The binder covers a sheet face of its target, an AsnC/Lrp ligand binding domain-containing transcription regulator, and reaches onto an adjoining loop. This surface mixes aliphatic and aromatic side chains with charged groups and backbone available for hydrogen bonding. Every complex described here is a model, and every binding outcome is a prediction drawn from those models.

Target sequence: MAEAYVLVNCELGAEDEIIAGLKQIEHVKEVHGTFGAYDIIAKVEAESADKLREAITWKIRKMDKIRSTLTLTVVEGQGE

Starting binder, a 73-residue minibinder: RDPVKVMMRRMGMRPERAAVESDDHDPNGLVYVATRRVGKRITEWVFVFNKRTDIVLLAPVEPGAVWRRIRLQ

A model of the two together, with the target as the first chain:
């Protein structure tokens, strides 16, 4: 399993819309609204790093009203 | 020693995983995932460290989390 956290900043007032859209994406396991440096944290899991990147790039980046994203891929956790 | 991990431990957290930003847009960013246990509940925290500025951004992975900003110097 590969994991990533996608940190999202969005246009003012778009948070609920983007959260709802993210929850419909396969591989998105958690979506939380936040305050401060970022507006949303999404936790994404997939069977491989390539699948993970594919889901993030093609599904998340297509959404309207996202101003920026920061994708943080976790590469550890082999049986720990 | 790693000052972000020292900060994590002082906050009662276990550094669990290290992540490198897979996107090459900012190679100065280092990311850590840590856990904090309160009773039987375990909460993940994401730490984003900018080694150029020594600024750490951190938040728990939970609804309504508030990002904090800490300078390591």

At the start, the binder's strands lie against target Tyr5, Leu70, Leu72 and Val74, while binder residues 63 to 67 follow the target from His32 to Tyr38. Each mutant is made from and compared with the parent, meaning the best design so far. A substitution is carried forward only if the mutant ranks higher.

What does Val48Ser, in the binder's third strand, do? The mutant ranks lower. Val48 lightly contacts target Leu7, Leu70 and Leu72, whereas serine only grazes Leu70 and Leu72. A small polar side chain probably suits this greasy patch poorly, and a new contact between binder Asp23 and target Leu70 does not compensate.

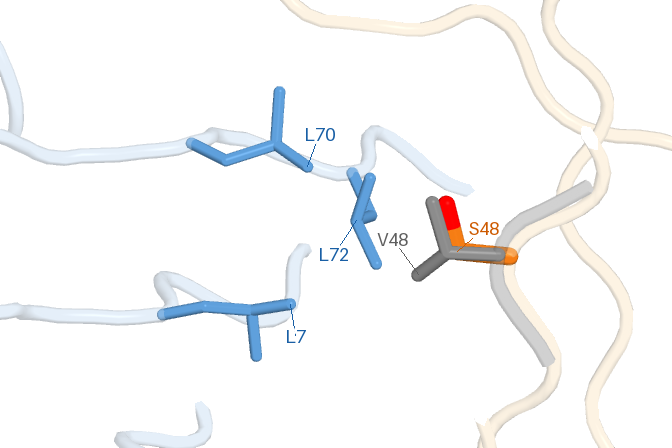
Val48Ser, with the old side chain in gray, the new one in orange, and target Leu7, Leu70 and Leu72 in blue. These views use one predicted model apiece and draw its polar contacts as dashes; the text follows the consensus of the predictions, so the two can differ.

How does Asp54Asn, in the fourth strand, fare? Predicted binding is about the same. The substitution removes a negative charge while keeping the shape, and neither residue stays in contact with the target, so the charge seems to matter little.

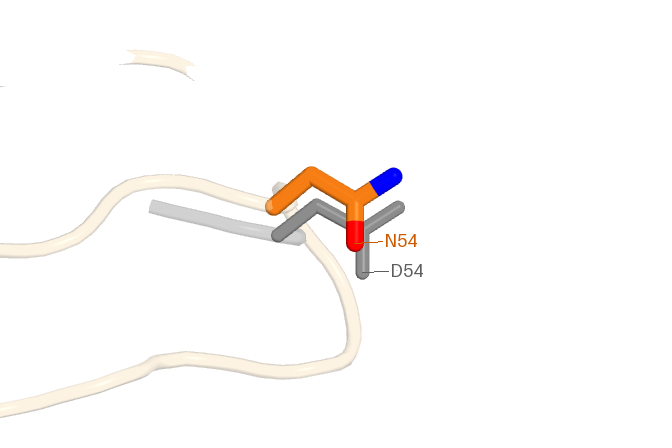
Asp54Asn, with no target residue near enough to show.

What follows from Leu30Val, in the second strand? The ranking hardly moves. Neither leucine nor the shorter valine engages the target consistently. Binder Val48 settles against target Leu70 in this mutant, without evident benefit.

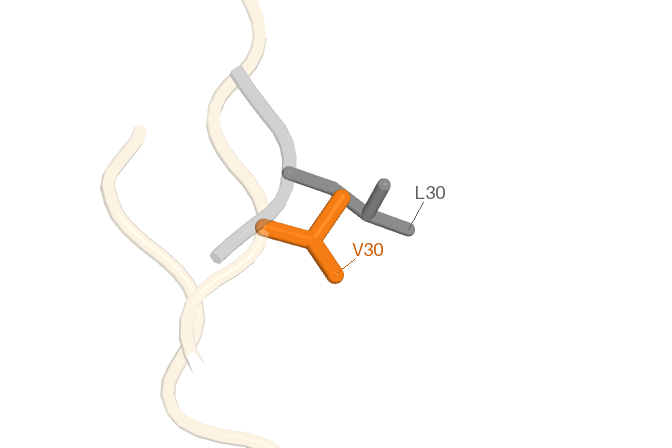
Leu30Val, with no target residue within drawing range.

Does moving a side chain's branch point, with Leu57Ile in the fourth strand, matter? The mutant ranks level with the parent. Leucine rests on target Ala37, and isoleucine rests on the neighboring Tyr38. One nonpolar contact with this target loop appears to be worth about as much as the other.

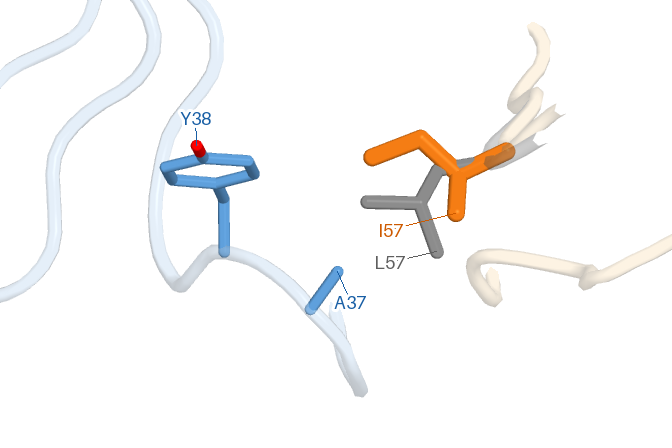
Leu57Ile beside target Ala37 and Tyr38.

What happens with Glu62Gln, in the loop after the fourth strand? Predicted binding is essentially unchanged. Both residues only brush target His32, Gly33 and Thr34, which suggests that the negative charge has no important partner there.

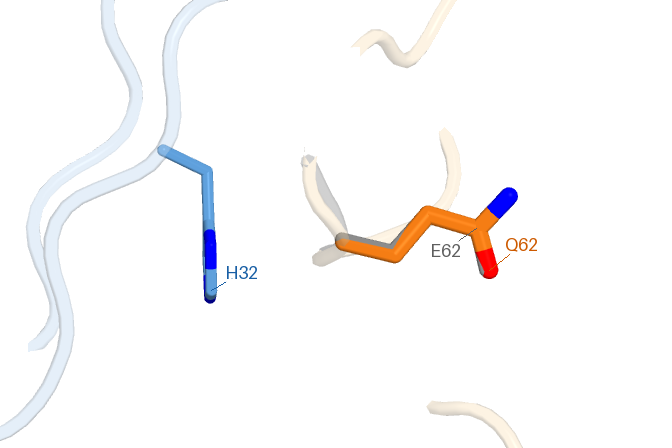
Glu62Gln near target His32.

What about a nonpolar residue at that position, Glu62Met? It ranks alongside the parent. Methionine could bury its flexible side chain given a suitable pocket, but it makes the same glancing contacts with target residues 32 to 34.

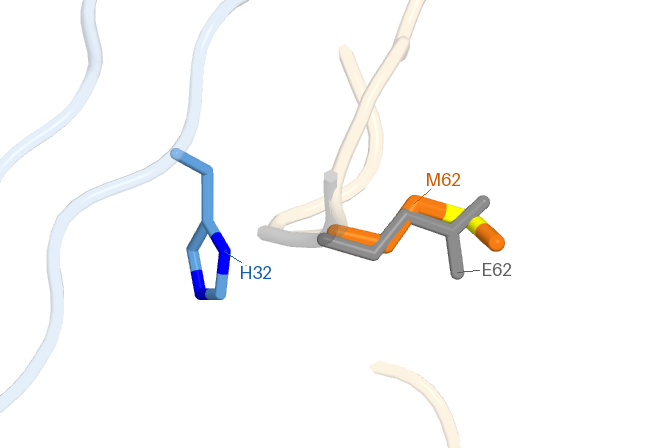
Glu62Met near target His32.

And if the charge is reversed, with Glu62Arg? Again the ranking holds steady. Arginine skims the same target residues as glutamate. With acidic, neutral polar, nonpolar and basic residues all faring alike, this side chain probably contributes little to the interface.

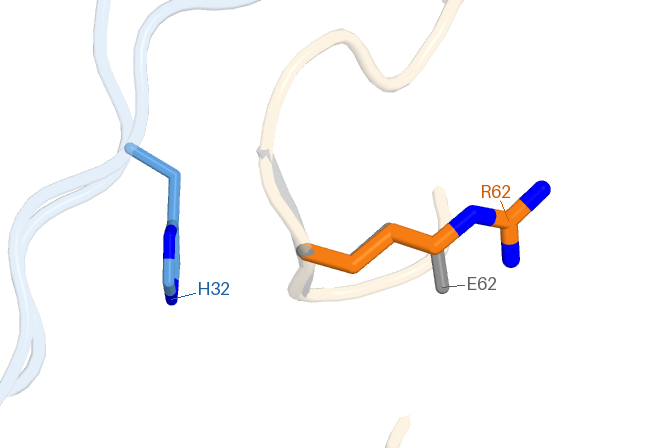
Glu62Arg near target His32.

How does Arg17Lys, in the first strand, compare? Predicted binding stays much as it was. Lysine keeps arginine's salt bridge to target Glu3, its hydrogen bond to Tyr5 and its contact with Val74. It loses touch with target Glu76 and comes near the like-charged Lys43, but the preserved interactions apparently suffice.

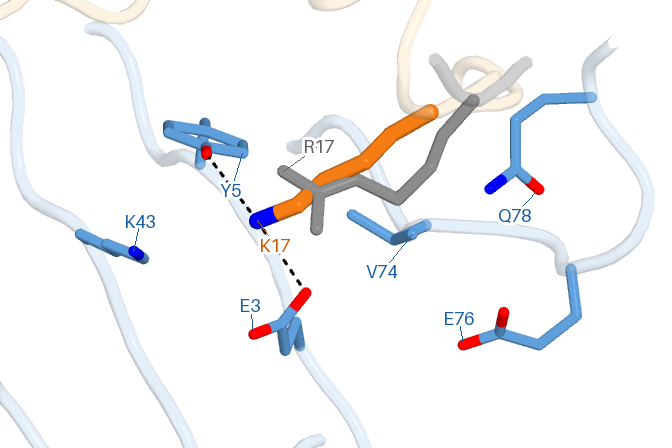
Arg17Lys among target Glu3, Tyr5, Lys43, Val74, Glu76 and Gln78.

What does an added methyl group do in Ser22Thr, also in the first strand? The mutant ranks about equal to the parent. Serine's hydrogen bond to target Thr73 gives way to a faint contact with Thr71. That bond may be worth little, as is common when water can take the place of either partner.

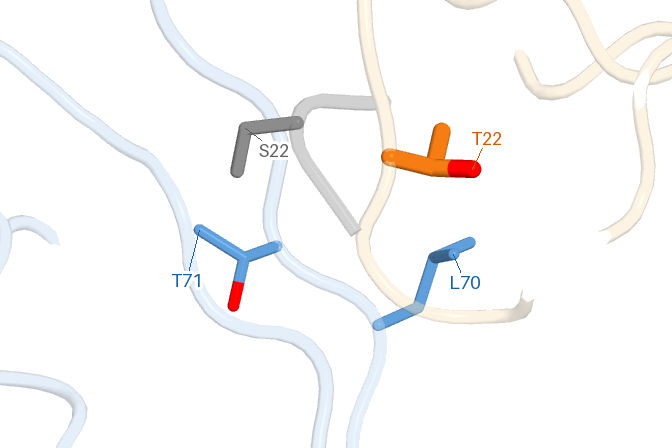
Ser22Thr near target Leu70 and Thr71, with the old binder laid onto the new pose.

Where does the loop substitution Val61Met rank? It comes out about even with the parent. Valine touches target Tyr5, and the longer methionine also reaches Glu30, His32 and Ile41. Elsewhere, binder Val46 gains target Ile41 while binder Ala65 loses target Thr34. The wider reach may be offset by that loss or by the cost of ordering a flexible side chain.

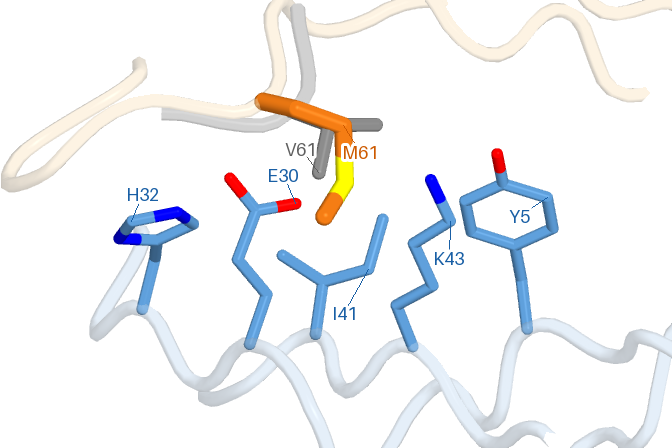
Val61Met with target Tyr5, Glu30, His32, Ile41 and Lys43.

What comes of Val20Ile, in the first strand? There is no clear change in predicted binding. Valine grazes target Thr73, whereas isoleucine lies against target Val75, and binder Val48 gains a firmer contact with target Leu70. These nonpolar additions seem too small to register.

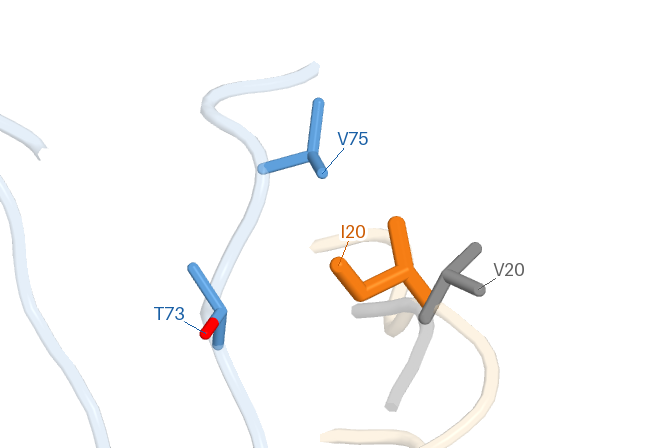
Val20Ile beside target Thr73 and Val75.

How does the design respond to Val46Tyr, in the third strand? Predicted binding is far weaker. Val46 sits against target Tyr5, but the mutant cannot be placed reliably on the target, so its contacts are unknown. A plausible reading is that a bulky aromatic ring does not fit where valine lies between the two proteins.

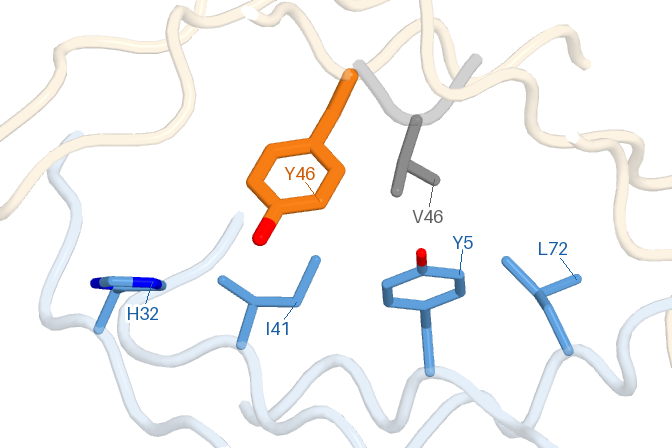
Val46Tyr with target Tyr5, His32, Ile41 and Leu72.

What is the effect of shortening a first-strand acid, with Glu21Asp? The ranking is about the same. Glutamate leans on target Leu70, while aspartate instead forms a hydrogen bond between its backbone and that of target Thr71. Binder Val48 also gains contact with target Leu70. The exchange appears to be roughly even.

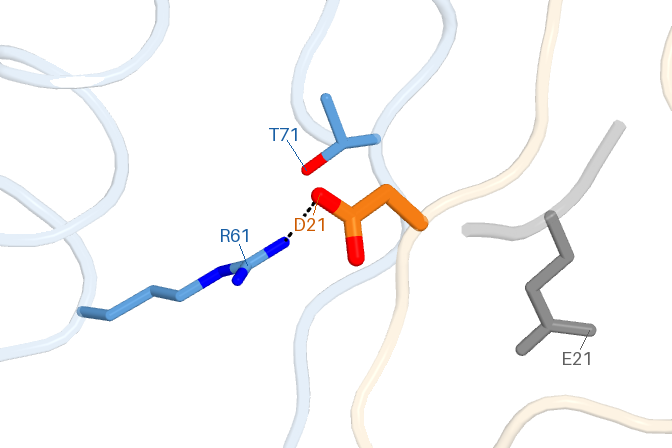
Glu21Asp near target Arg61 and Thr71, with the old binder laid onto the new pose.

What does Phe47Ala, in the third strand, do? The mutant ranks far higher and becomes the parent. Phenylalanine has no lasting contact with the target, and alanine only just reaches target Leu72, so direct contacts explain little. Elsewhere, binder Glu21 now lies against target Thr71 and bonds to it backbone to backbone, and binder Val33 meets target Leu72.

Removing the large ring may let the binder's sheet settle so that its first strand pairs with the target's. The Thr71 bond alone is unlikely to be the reason, since Glu21Asp makes it too without ranking higher.

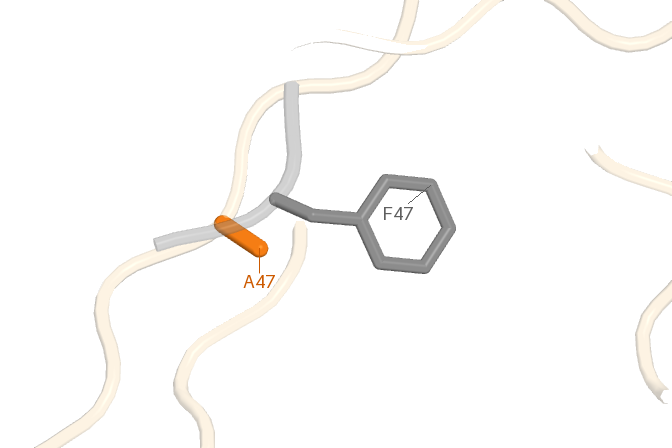
Phe47Ala, with no target residue close enough to be drawn.

With Ala47 in place, how does Ala18Gln, in the first strand, fare? It ranks far lower. Alanine lightly touches target Thr73, whereas glutamine makes a backbone hydrogen bond with target Val75. Binder Arg17 gains a salt bridge to target Glu3, and binder Ala19 and Val20 gain contacts with target Val74 and Val75, respectively.

However, the backbone bonds from binder Ala19 to target Thr73 and from binder Glu21 to target Thr71 disappear. The larger side chain seems to shift the strand out of its pairing, at a cost the new contacts cannot repay.

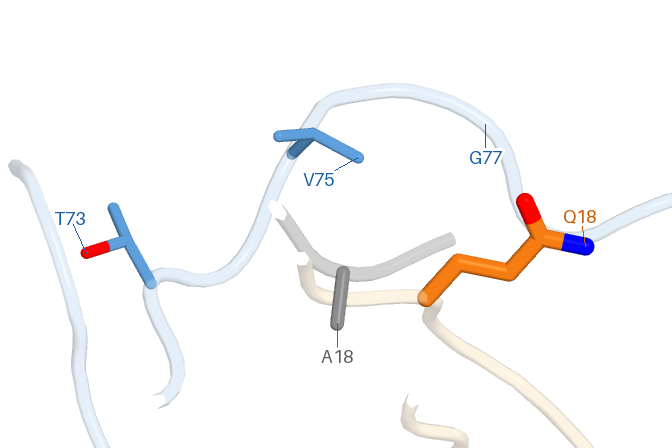
Ala18Gln beside target Thr73, Val75 and Gly77.

What about the next residue along, with Ala19Glu? Predicted binding is comparable to the parent's. Glutamate retains the backbone bond to target Thr73 and adds a contact with Val75. Binder Val33 loses target Leu72, while binder Glu44 is no longer close to the like-charged target Glu3. The larger residue is probably tolerated because the strand pairing survives.

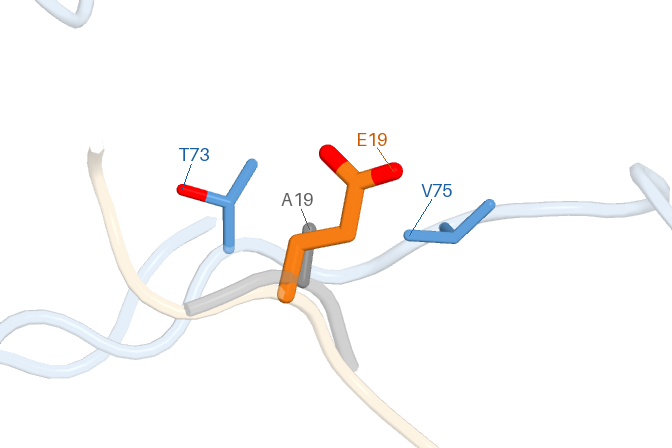
Ala19Glu beside target Thr73 and Val75.

What happens when Val31Gly removes a side chain from the second strand? Predicted binding is stronger, and this mutant becomes the parent. Valine presses on target Leu72, which glycine scarcely reaches. Binder Val20 now meets target Leu70, and binder Asp23 gains a contact with target Ser68 and a backbone hydrogen bond with Thr69.

Packing is lost between binder Glu21 and target Thr71, and between binder Val33 and target Leu72. The likely trade is that less bulk allows the first strand to pair farther along the target, which outweighs those losses.

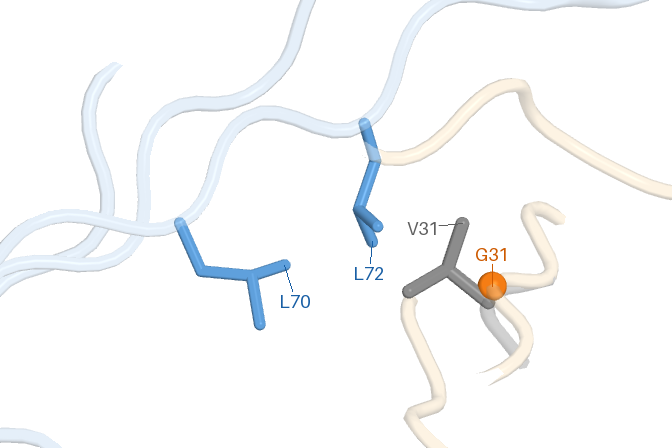
Val31Gly with target Leu70 and Leu72.

On the parent carrying Ala47 and Gly31, where does the loop substitution Val61Leu rank? It stands about level. Valine here touches target Tyr5 and Ile41, and leucine adds His32. Binder Val20 gains target Leu72 as binder Val33 loses target Val74. As with methionine, extra reach brings no clear advantage, suggesting that valine is already large enough.

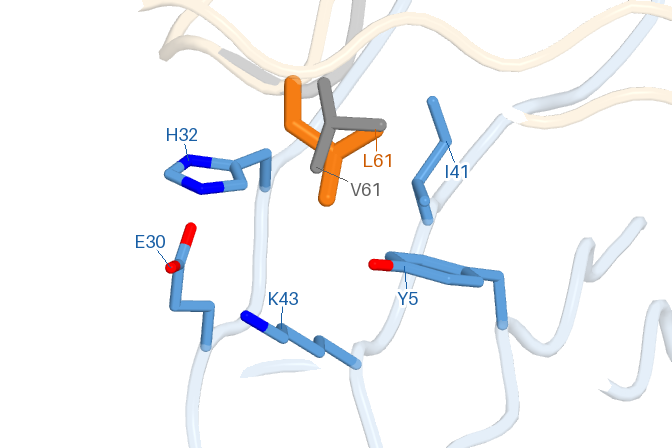
Val61Leu with target Tyr5, Glu30, His32, Ile41 and Lys43.

Does an aromatic ring in the fourth strand, from Leu57Phe, alter the result? Predicted binding remains about the same. Phenylalanine rests on target Ala37 just as leucine does, so the ring appears to be accommodated without finding a new partner.

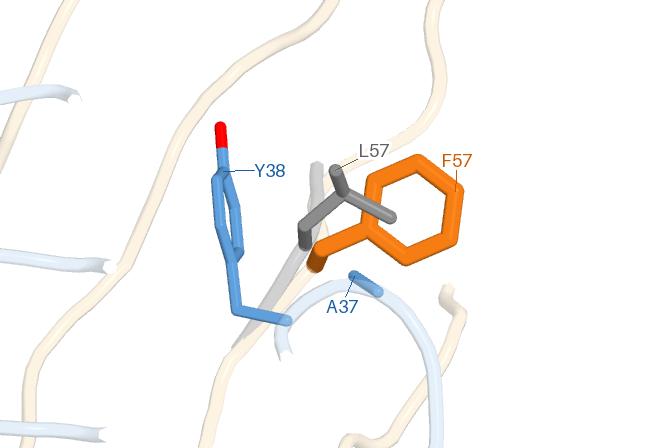
Leu57Phe beside target Ala37 and Tyr38.

The best design overall carries Phe47Ala and Val31Gly. It ranks far higher than the starting binder, and its interface is modeled with confidence.

Final sequence: RDPVKVMMRRMGMRPERAAVESDDHDPNGLGYVATRRVGKRITEWVAVFNKRTDIVLLAPVEPGAVWRRIRLQ

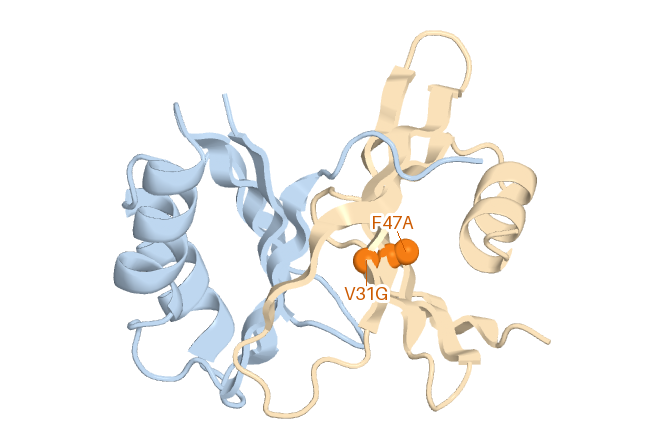
The whole final complex, with the target in pale blue, the binder in pale orange, and the substitutions Val31Gly and Phe47Ala marked by orange spheres.

The predictions favor a binder whose first strand pairs with the target's backbone: binder Ala19, Glu21 and the adjoining loop residue Asp23 bond to target Thr73, Thr71 and Thr69, respectively. Small residues appear to permit this fit, with alanine at binder positions 18 and 47 and glycine at 31. Beside the pairing, compact nonpolar side chains are favored, with binder Val46 on target Tyr5 and Leu72, and binder Val48 on target Leu70 and Leu72. Binder positions 57 and 61 accept several nonpolar shapes, and position 62 accepts every chemistry tried.

Other parts of the final model look important, although their contributions are not isolated here. Binder Glu21 forms a salt bridge with target Arg53, and binder Glu44 bridges to target Lys43 and hydrogen bonds to Tyr5, so acids suit both places. Binder Gly64, Ala65 and Trp67 bond to the target's backbone at Gly33 and Phe35, with the large tryptophan lying against target Leu7, Tyr38 and Ile41.

The predictions argue against an aromatic ring at binder position 46 or 47, a small polar residue at 48, and a long side chain at 18. On this surface they favor making room for backbone pairing over adding side-chain contacts.